User: The target is a GNAT family acetyltransferase from Streptococcus merionis.

Target sequence: MKIISYQKDYLDDCLSLYQVLGYPVDKLSLDDRLKAILSQEDYQLDLAIIEHRAVGMIAYAKMPFFERDGSYLRILALAVHGDYQRRGVGNALLEHLKQVARKENSLALAVNSGLTEERKGAHQFYLANGFKPSTQGFGRYL

Starting minibinder: SEEDAAFGGFDLDGFSDEQFDMNYEFFLDLFDIVDDNAETLSEEEIDEKLESEFEDFASEVDDWSDDNLETLKAMFRRGKANMLEDLRARRQ

In silico complex, binder last:
Amino acid sequence: MKIISYQKDYLDDCLSLYQVLGYPVDKLSLDDRLKAILSQEDYQLDLAIIEHRAVGMIAYAKMPFFERDGSYLRILALAVHGDYQRRGVGNALLEHLKQVARKENSLALAVNSGLTEERKGAHQFYLANGFKPSTQGFGRYL
Amino acid sequence: SEEDAAFGGFDLDGFSDEQFDMNYEFFLDLFDIVDDNAETLSEEEIDEKLESEFEDFASEVDDWSDDNLETLKAMFRRGKANMLEDLRARRQ
């Protein structure tokens, strides 16, 4: 398993991973969306590759702290193809992100995970990967 | 989000909601052990406390299936490794 930056050759595999995330999208719309997002220097999408297929992805952004010097990486999406779950792909994506953070001198990793019963498995995954629950998030649509 | 895909390296299919809740609280206890002792105990002493806490929890849940106990052990091993790595980084 190799972890690489997003390349357009893997767009079809990313369509499947967006379905796994629960945000189905057509190919042209995803291509345009990723071009727009990834043109921004602080946003990244990295892919787990097995046998020339992208079977997992992690999207993240470098965020400065306001309250102290430095930065952290915020995980914005993490998805693993259903046929590759239980093979350590999620753990490998998080290990990769830890190395990215160290190389860039980012001081922390952060993620928000929903509070529903369906998210209890994701909570266990993050706990086992050293993520400690911290704060309640509040959102408001305008 | 409403995505339902598992993205961990752990087999969680056999866990009930109660088992998820128990393991969640167990991990909070592990984090507390590290945080409460980070300034006063060696890494080896903290490692021993984490192992002791796992032995106590495993004894409490010894009626879980063999598959769920195997998953619990795998989560504990990875969680402990991450906690001790973070402790080492904090001390530098």

All structures and outcomes here are computed predictions, and real binding may differ.

What do the binder replacements Y24->I, F31->I and E85->R do?

Advisor: They are predicted to diminish binding sharply, leaving no reliable pose. In the baseline's first helix, Y24 rests against target L127 and P133, and F31 against G130, F131 and K132. Isoleucine may cover less surface, while arginine at 85 would turn attraction to target K98 and R102 into repulsion.

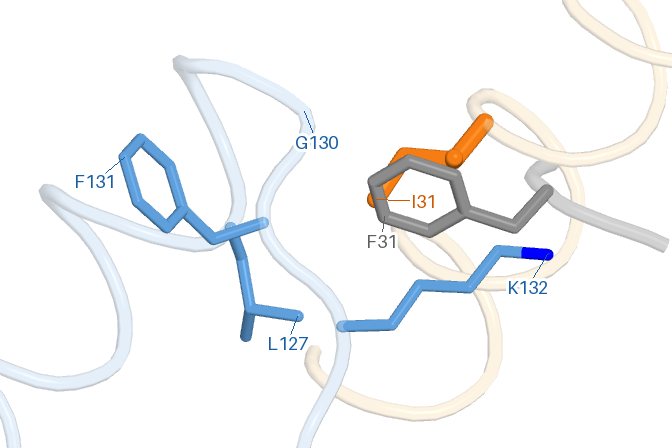
F31->I beside target L127, G130, F131 and K132, with the old side chain gray, the new orange and target residues blue. These views use one predicted model apiece and draw its polar contacts as dashes; a bond that most other predictions lack is treated as absent in the text.

User: And A5->G, A6->K and F7->L, in the N-terminal loop?

Advisor: Predicted binding is essentially unchanged, so the baseline stays. L7 keeps the backbone hydrogen bond to target G90 and contact with L78, trading V80 and A122 for F125. K6 reaches target Q85, and position 5 still has no stable contact.

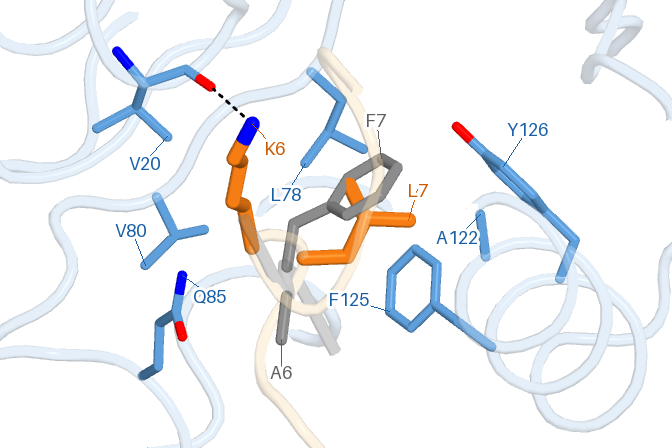
F7->L and A6->K near target L78, V80, Q85 and F125.

User: What about F7->Y with R78->F?

Advisor: This pair is predicted to boost binding and becomes the baseline. Y7 lies against target L78, A79, V80 and F125. In the third helix, F78 gives up arginine's hydrogen bonds and salt bridge to target E95, but covers N91, A128 and N129. Broader ring contact may outweigh the polar losses, though neither replacement is isolated.

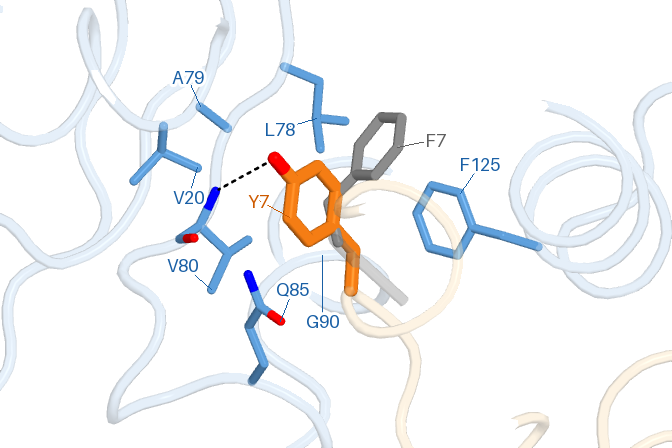
F7->Y among target L78, A79, V80, G90 and F125.

User: How do E2->N and F10->W fare?

Advisor: They leave predicted binding about level and are not kept. Loop residue N2 hydrogen-bonds to target Y23 and L76, and W10 extends its contact from target A128 to N91 and F125. The contacts don't explain why no gain follows.

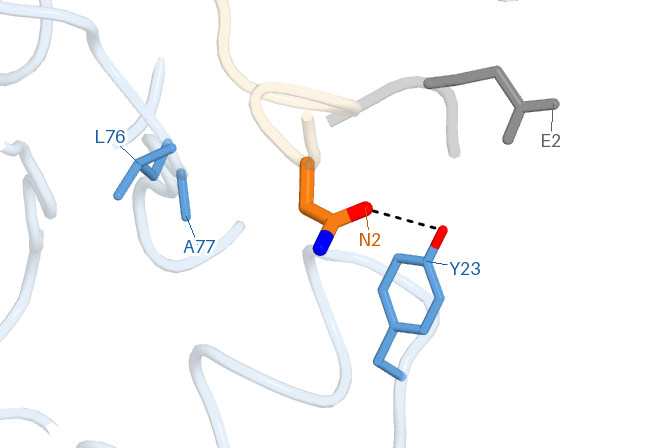
E2->N near target Y23, L76 and A77, with the old binder overlaid on the new pose.

User: What happens with D13->N, Y24->L and E85->V?

Advisor: The step is predicted to diminish binding greatly, with no dependable placement. It removes the charges pairing D13 with target R86 and E85 with target K98 and R102, plus the ring against target H123 and L127. Any of these losses could matter.

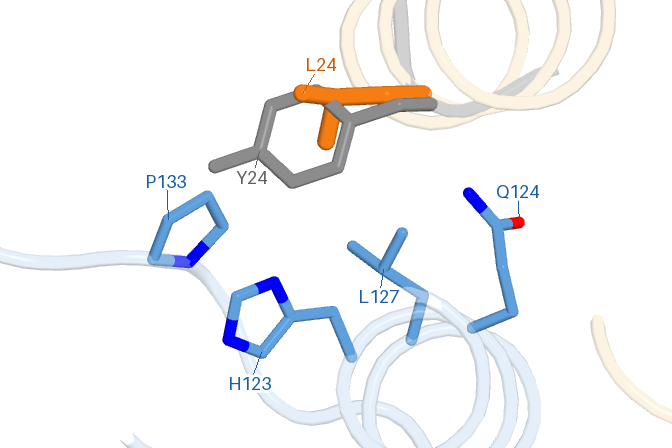
Y24->L beside target H123, Q124, L127 and P133.

User: And E2->D, D17->F and F31->L?

Advisor: Again the step is predicted to diminish binding severely, and the pose is uncertain. E2 only grazes the target, and D17 sits unfavorably near target E117. Losing F31's ring against target G130 through K132 is a plausible cause, as is the bulk added at 17.

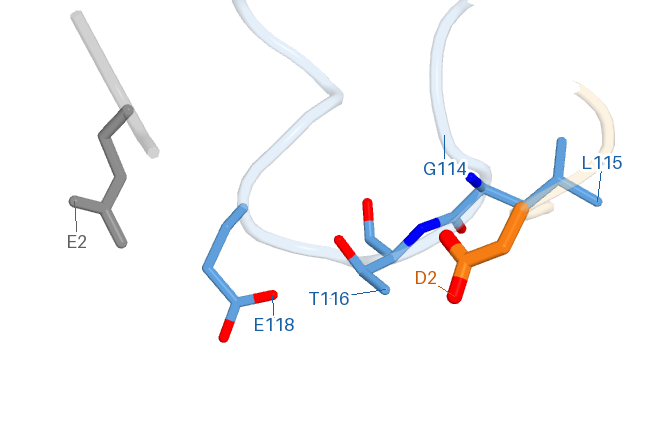
E2->D near target G114, L115, T116 and E118, with the variant overlaid on the earlier pose.

User: What about F10->W, Y24->T and E85->D?

Advisor: Together they are predicted to boost binding, and all three carry forward. W10 again spans target N91, F125 and A128. T24 keeps contact with target L127 and hydrogen-bonds to Q124, so a ring is not required there. The shorter D85 retains its salt bridges to target K98 and R102 without crowding the negative E95. Since W10 also appears in a neutral step, the other replacements may be important.

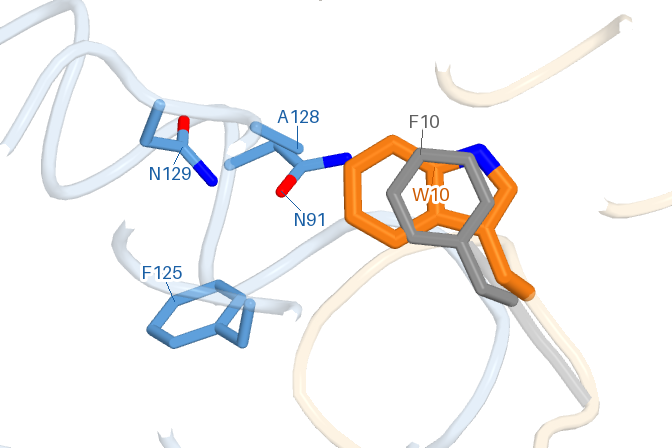
F10->W beside target N91, F125, A128 and N129.

User: What do G8->V, M75->V and D85->N do?

Advisor: They are predicted to diminish binding heavily, and no pose is trustworthy. G8's backbone hydrogen-bonds to target R87 and G88, a fit that branched valine may obstruct. V75 shortens a side chain touching target Q124, and N85 lacks the charge for salt bridges.

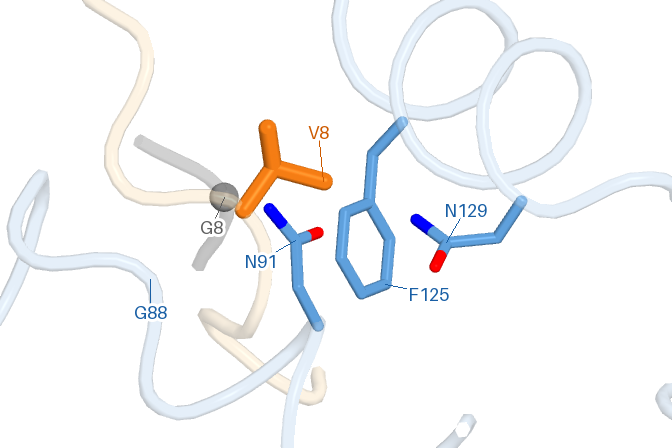
G8->V near target G88, N91, F125 and N129, with the variant overlaid on the earlier pose.

User: And S1->W, D4->V and N82->D?

Advisor: This step is predicted to diminish binding substantially. The pose shifts: W1 reaches target G139, V4 leaves target A122 and Y126 for L21 and R119, and A6 loses its hold on target R86. D82 pairs with target K98 but approaches the like-charged E95 and no longer bonds to A128's backbone. The new contacts apparently don't compensate.

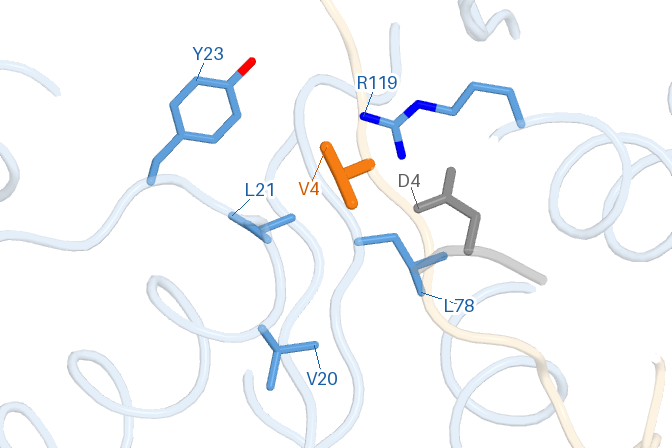
D4->V near target V20, L21, Y23 and R119, with the old binder overlaid on the new pose.

User: How about D4->N with F78->N?

Advisor: The pair is predicted to diminish binding. N4 keeps a hydrogen bond to target Y126 but loses contact with A122. N78 hydrogen-bonds to target A128 and N129, yet no longer covers that patch, suggesting that a ring's surface may be worth more there.

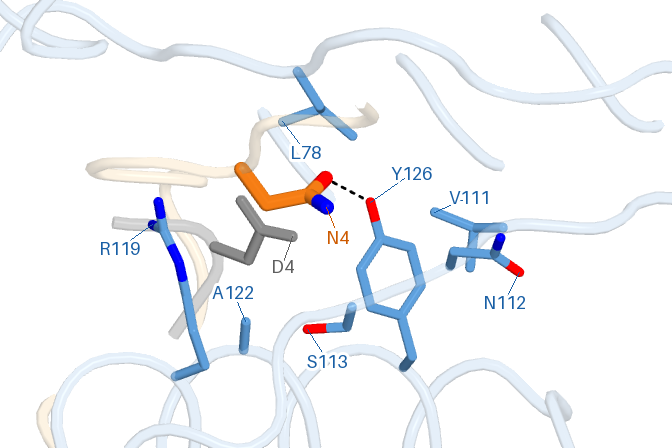
D4->N near target R119, A122 and Y126, with the old binder overlaid on the new pose.

User: What about F20->A, D21->E and N23->D in the first helix?

Advisor: They are predicted to diminish binding drastically, with no credible pose. Alanine cannot match F20's coverage of target K120, G121 and Q124. The other replacements may disturb D21's salt bridge to K120 and N23's hydrogen bond to Q124.

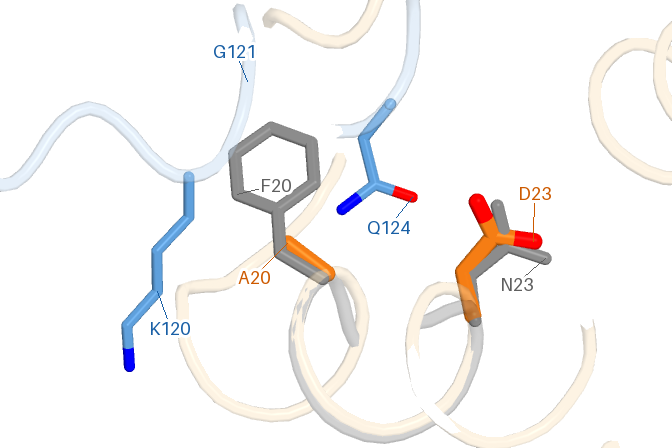
F20->A and N23->D beside target K120, G121 and Q124, with the variant overlaid on the earlier pose.

User: And E3->G, D21->N and F27->M?

Advisor: These are predicted to diminish binding. N21 has a hydrogen bond to target K120 in place of a salt bridge, and M27 touches target L127 but misses A128. Position 3 only skims the target either way, so the helix replacements seem likelier causes.

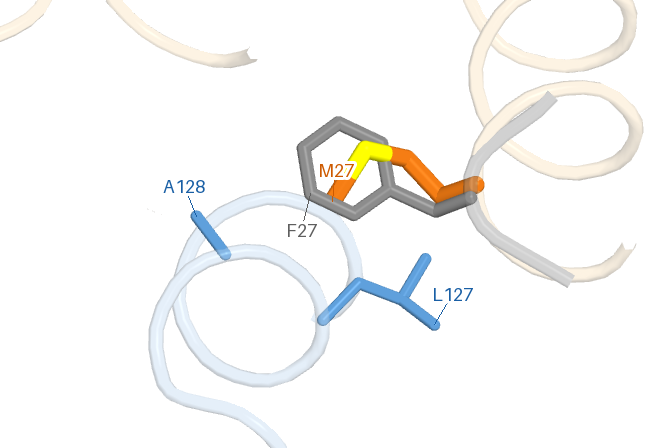
F27->M beside target L127 and A128.

User: What comes of D4->A, A5->G and A89->Y?

Advisor: The step is predicted to boost binding and sets a new baseline. A4 gives up the hydrogen bond to target Y126 and nestles against A122 and F125, while G5 only brushes the surface. In the third helix, Y89 lies against target R102. A small nonpolar residue may suit the loop's site, and aromatic rings often pair well with arginine, but their contributions cannot be separated.

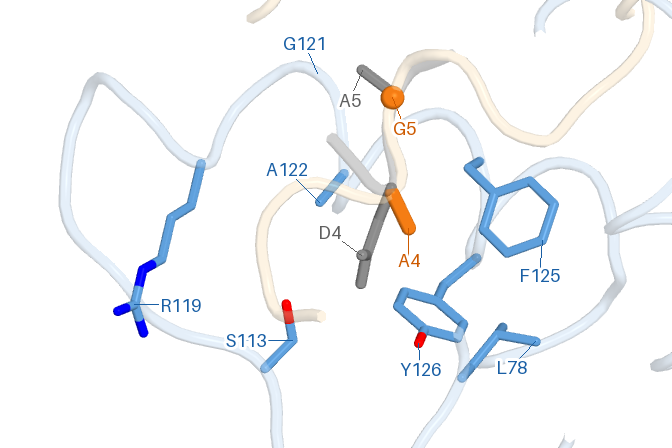
D4->A and A5->G near target G121, A122, F125 and Y126.

User: What about E2->M, D21->N and F31->N?

Advisor: They are predicted to diminish binding markedly, and the pose moves. M2 reaches target G139 and Y141 as A6 lets go of target Q85 and R86. N21 loses target K120, and N31 retains only K132 of its former patch. Weaker helix anchoring and a displaced loop may both contribute.

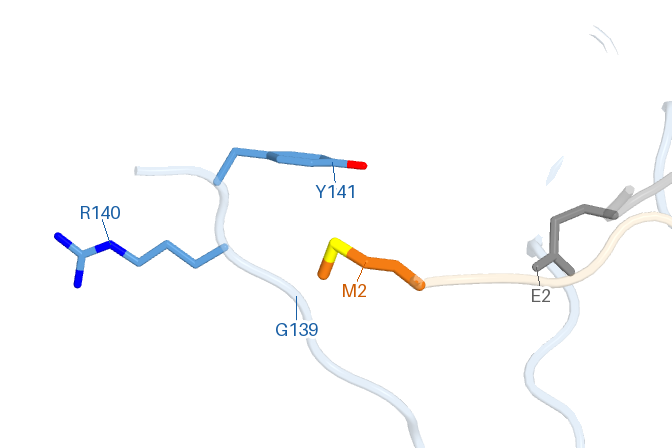
E2->M near target G139, R140 and Y141, with the old binder overlaid on the new pose.

User: And F27->L, L28->I and G79->E?

Advisor: The trio is predicted to diminish binding steeply, leaving the placement unresolved. It reshapes the side chains against target L127, A128 and P133. It also puts a charged side chain where G79 passes near target A128, perhaps with too little room.

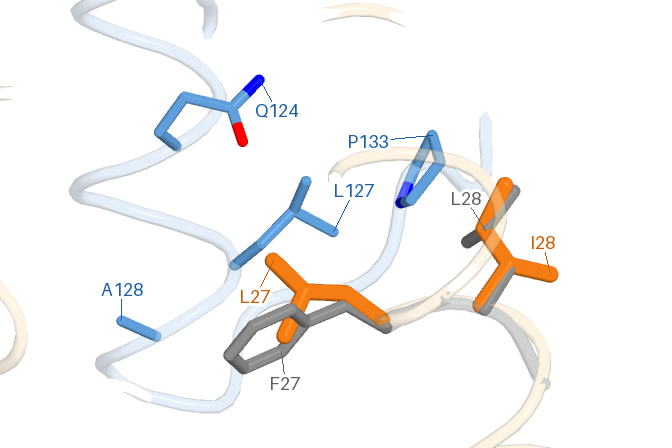
F27->L and L28->I beside target L127, A128 and P133, with the variant overlaid on the earlier pose.

User: How do E2->T and Y7->R fare?

Advisor: They are predicted to diminish binding by a wide margin. R7 merely grazes target F125, losing tyrosine's other contacts and the backbone bond to G90, while T2 settles against target L21, Y23 and A77. Position 7's largely hydrophobic site accommodates phenylalanine, leucine and tyrosine, so charge probably suits it poorly.

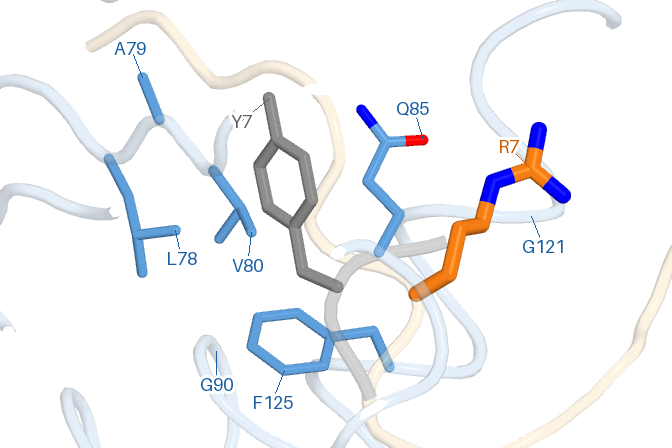
Y7->R among target L78, A79, V80, G90 and F125.

User: What about E2->N with F20->N?

Advisor: This is predicted to diminish binding. Position 2 remains peripheral, while N20 keeps contact with target K120 and the backbone bond to Q124 but stops covering G121 and Q124. The missing ring is the likelier cause.

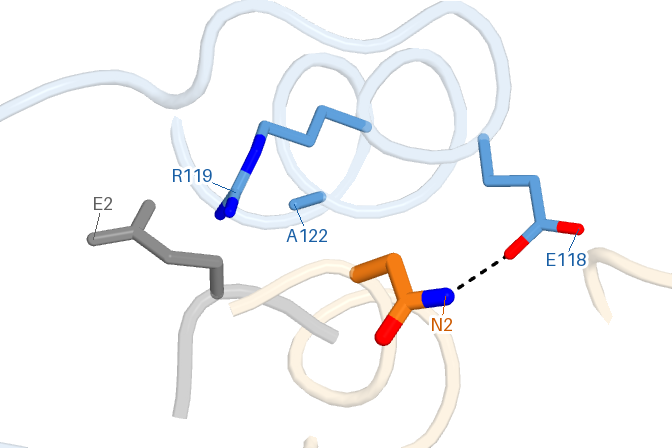
E2->N near target E118, R119 and A122, with the old binder overlaid on the new pose.

User: And F78->R, D85->E and Y89->A?

Advisor: Restoring these starting residues is predicted to diminish binding strongly. R78 regains its polar bonds but loses target A128, E85 again approaches target E95, and A89 falls away from target R102. This supports the third-helix replacements as a group.

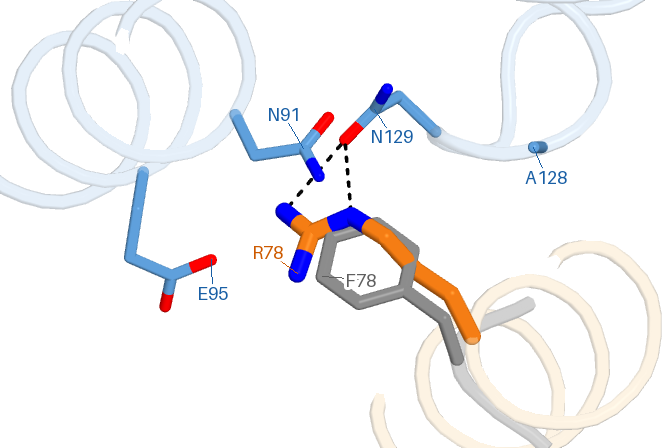
F78->R beside target N91, E95, A128 and N129.

User: Which design is best overall, and what does this target want?

Advisor: The best carries D4->A, A5->G, F7->Y, F10->W, Y24->T, R78->F, E85->D and A89->Y. It has a confidently modelled interface and is predicted to bind far better than the start.

Final sequence: SEEAGAYGGWDLDGFSDEQFDMNTEFFLDLFDIVDDNAETLSEEEIDEKLESEFEDFASEVDDWSDDNLETLKAMFRFGKANMLDDLRYRRQ

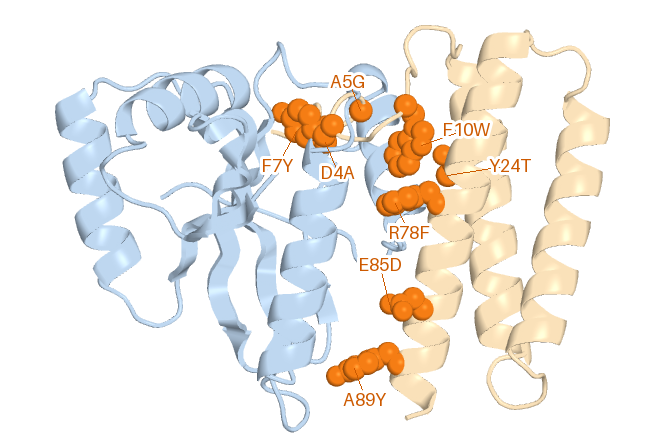
The final complex, with the target pale blue, the binder pale orange and side chains differing from the start as orange spheres.

Although replacements come in groups and individual roles are inferred, the predictions favor a loop with small residues at 4 and 5, tyrosine at 7 against target L78, V80 and F125, glycine at 8 beside target R87 and G88, and a large ring at 10.

In the first helix, they favor phenylalanines at 20, 27 and 31 along the target surface from K120 to K132, aspartate at 21 facing target K120, and threonine at 24 bonding to target Q124. In the third, they favor a ring at 78 over target N91, A128 and N129, a short acid at 85 for target K98 and R102, and tyrosine at 89 against R102.

They disfavor shrinking those rings, neutralizing those acids, placing charge at 7, crowding the glycines at 8 and 79, and gaining N-terminal contacts at the expense of the loop's existing hold.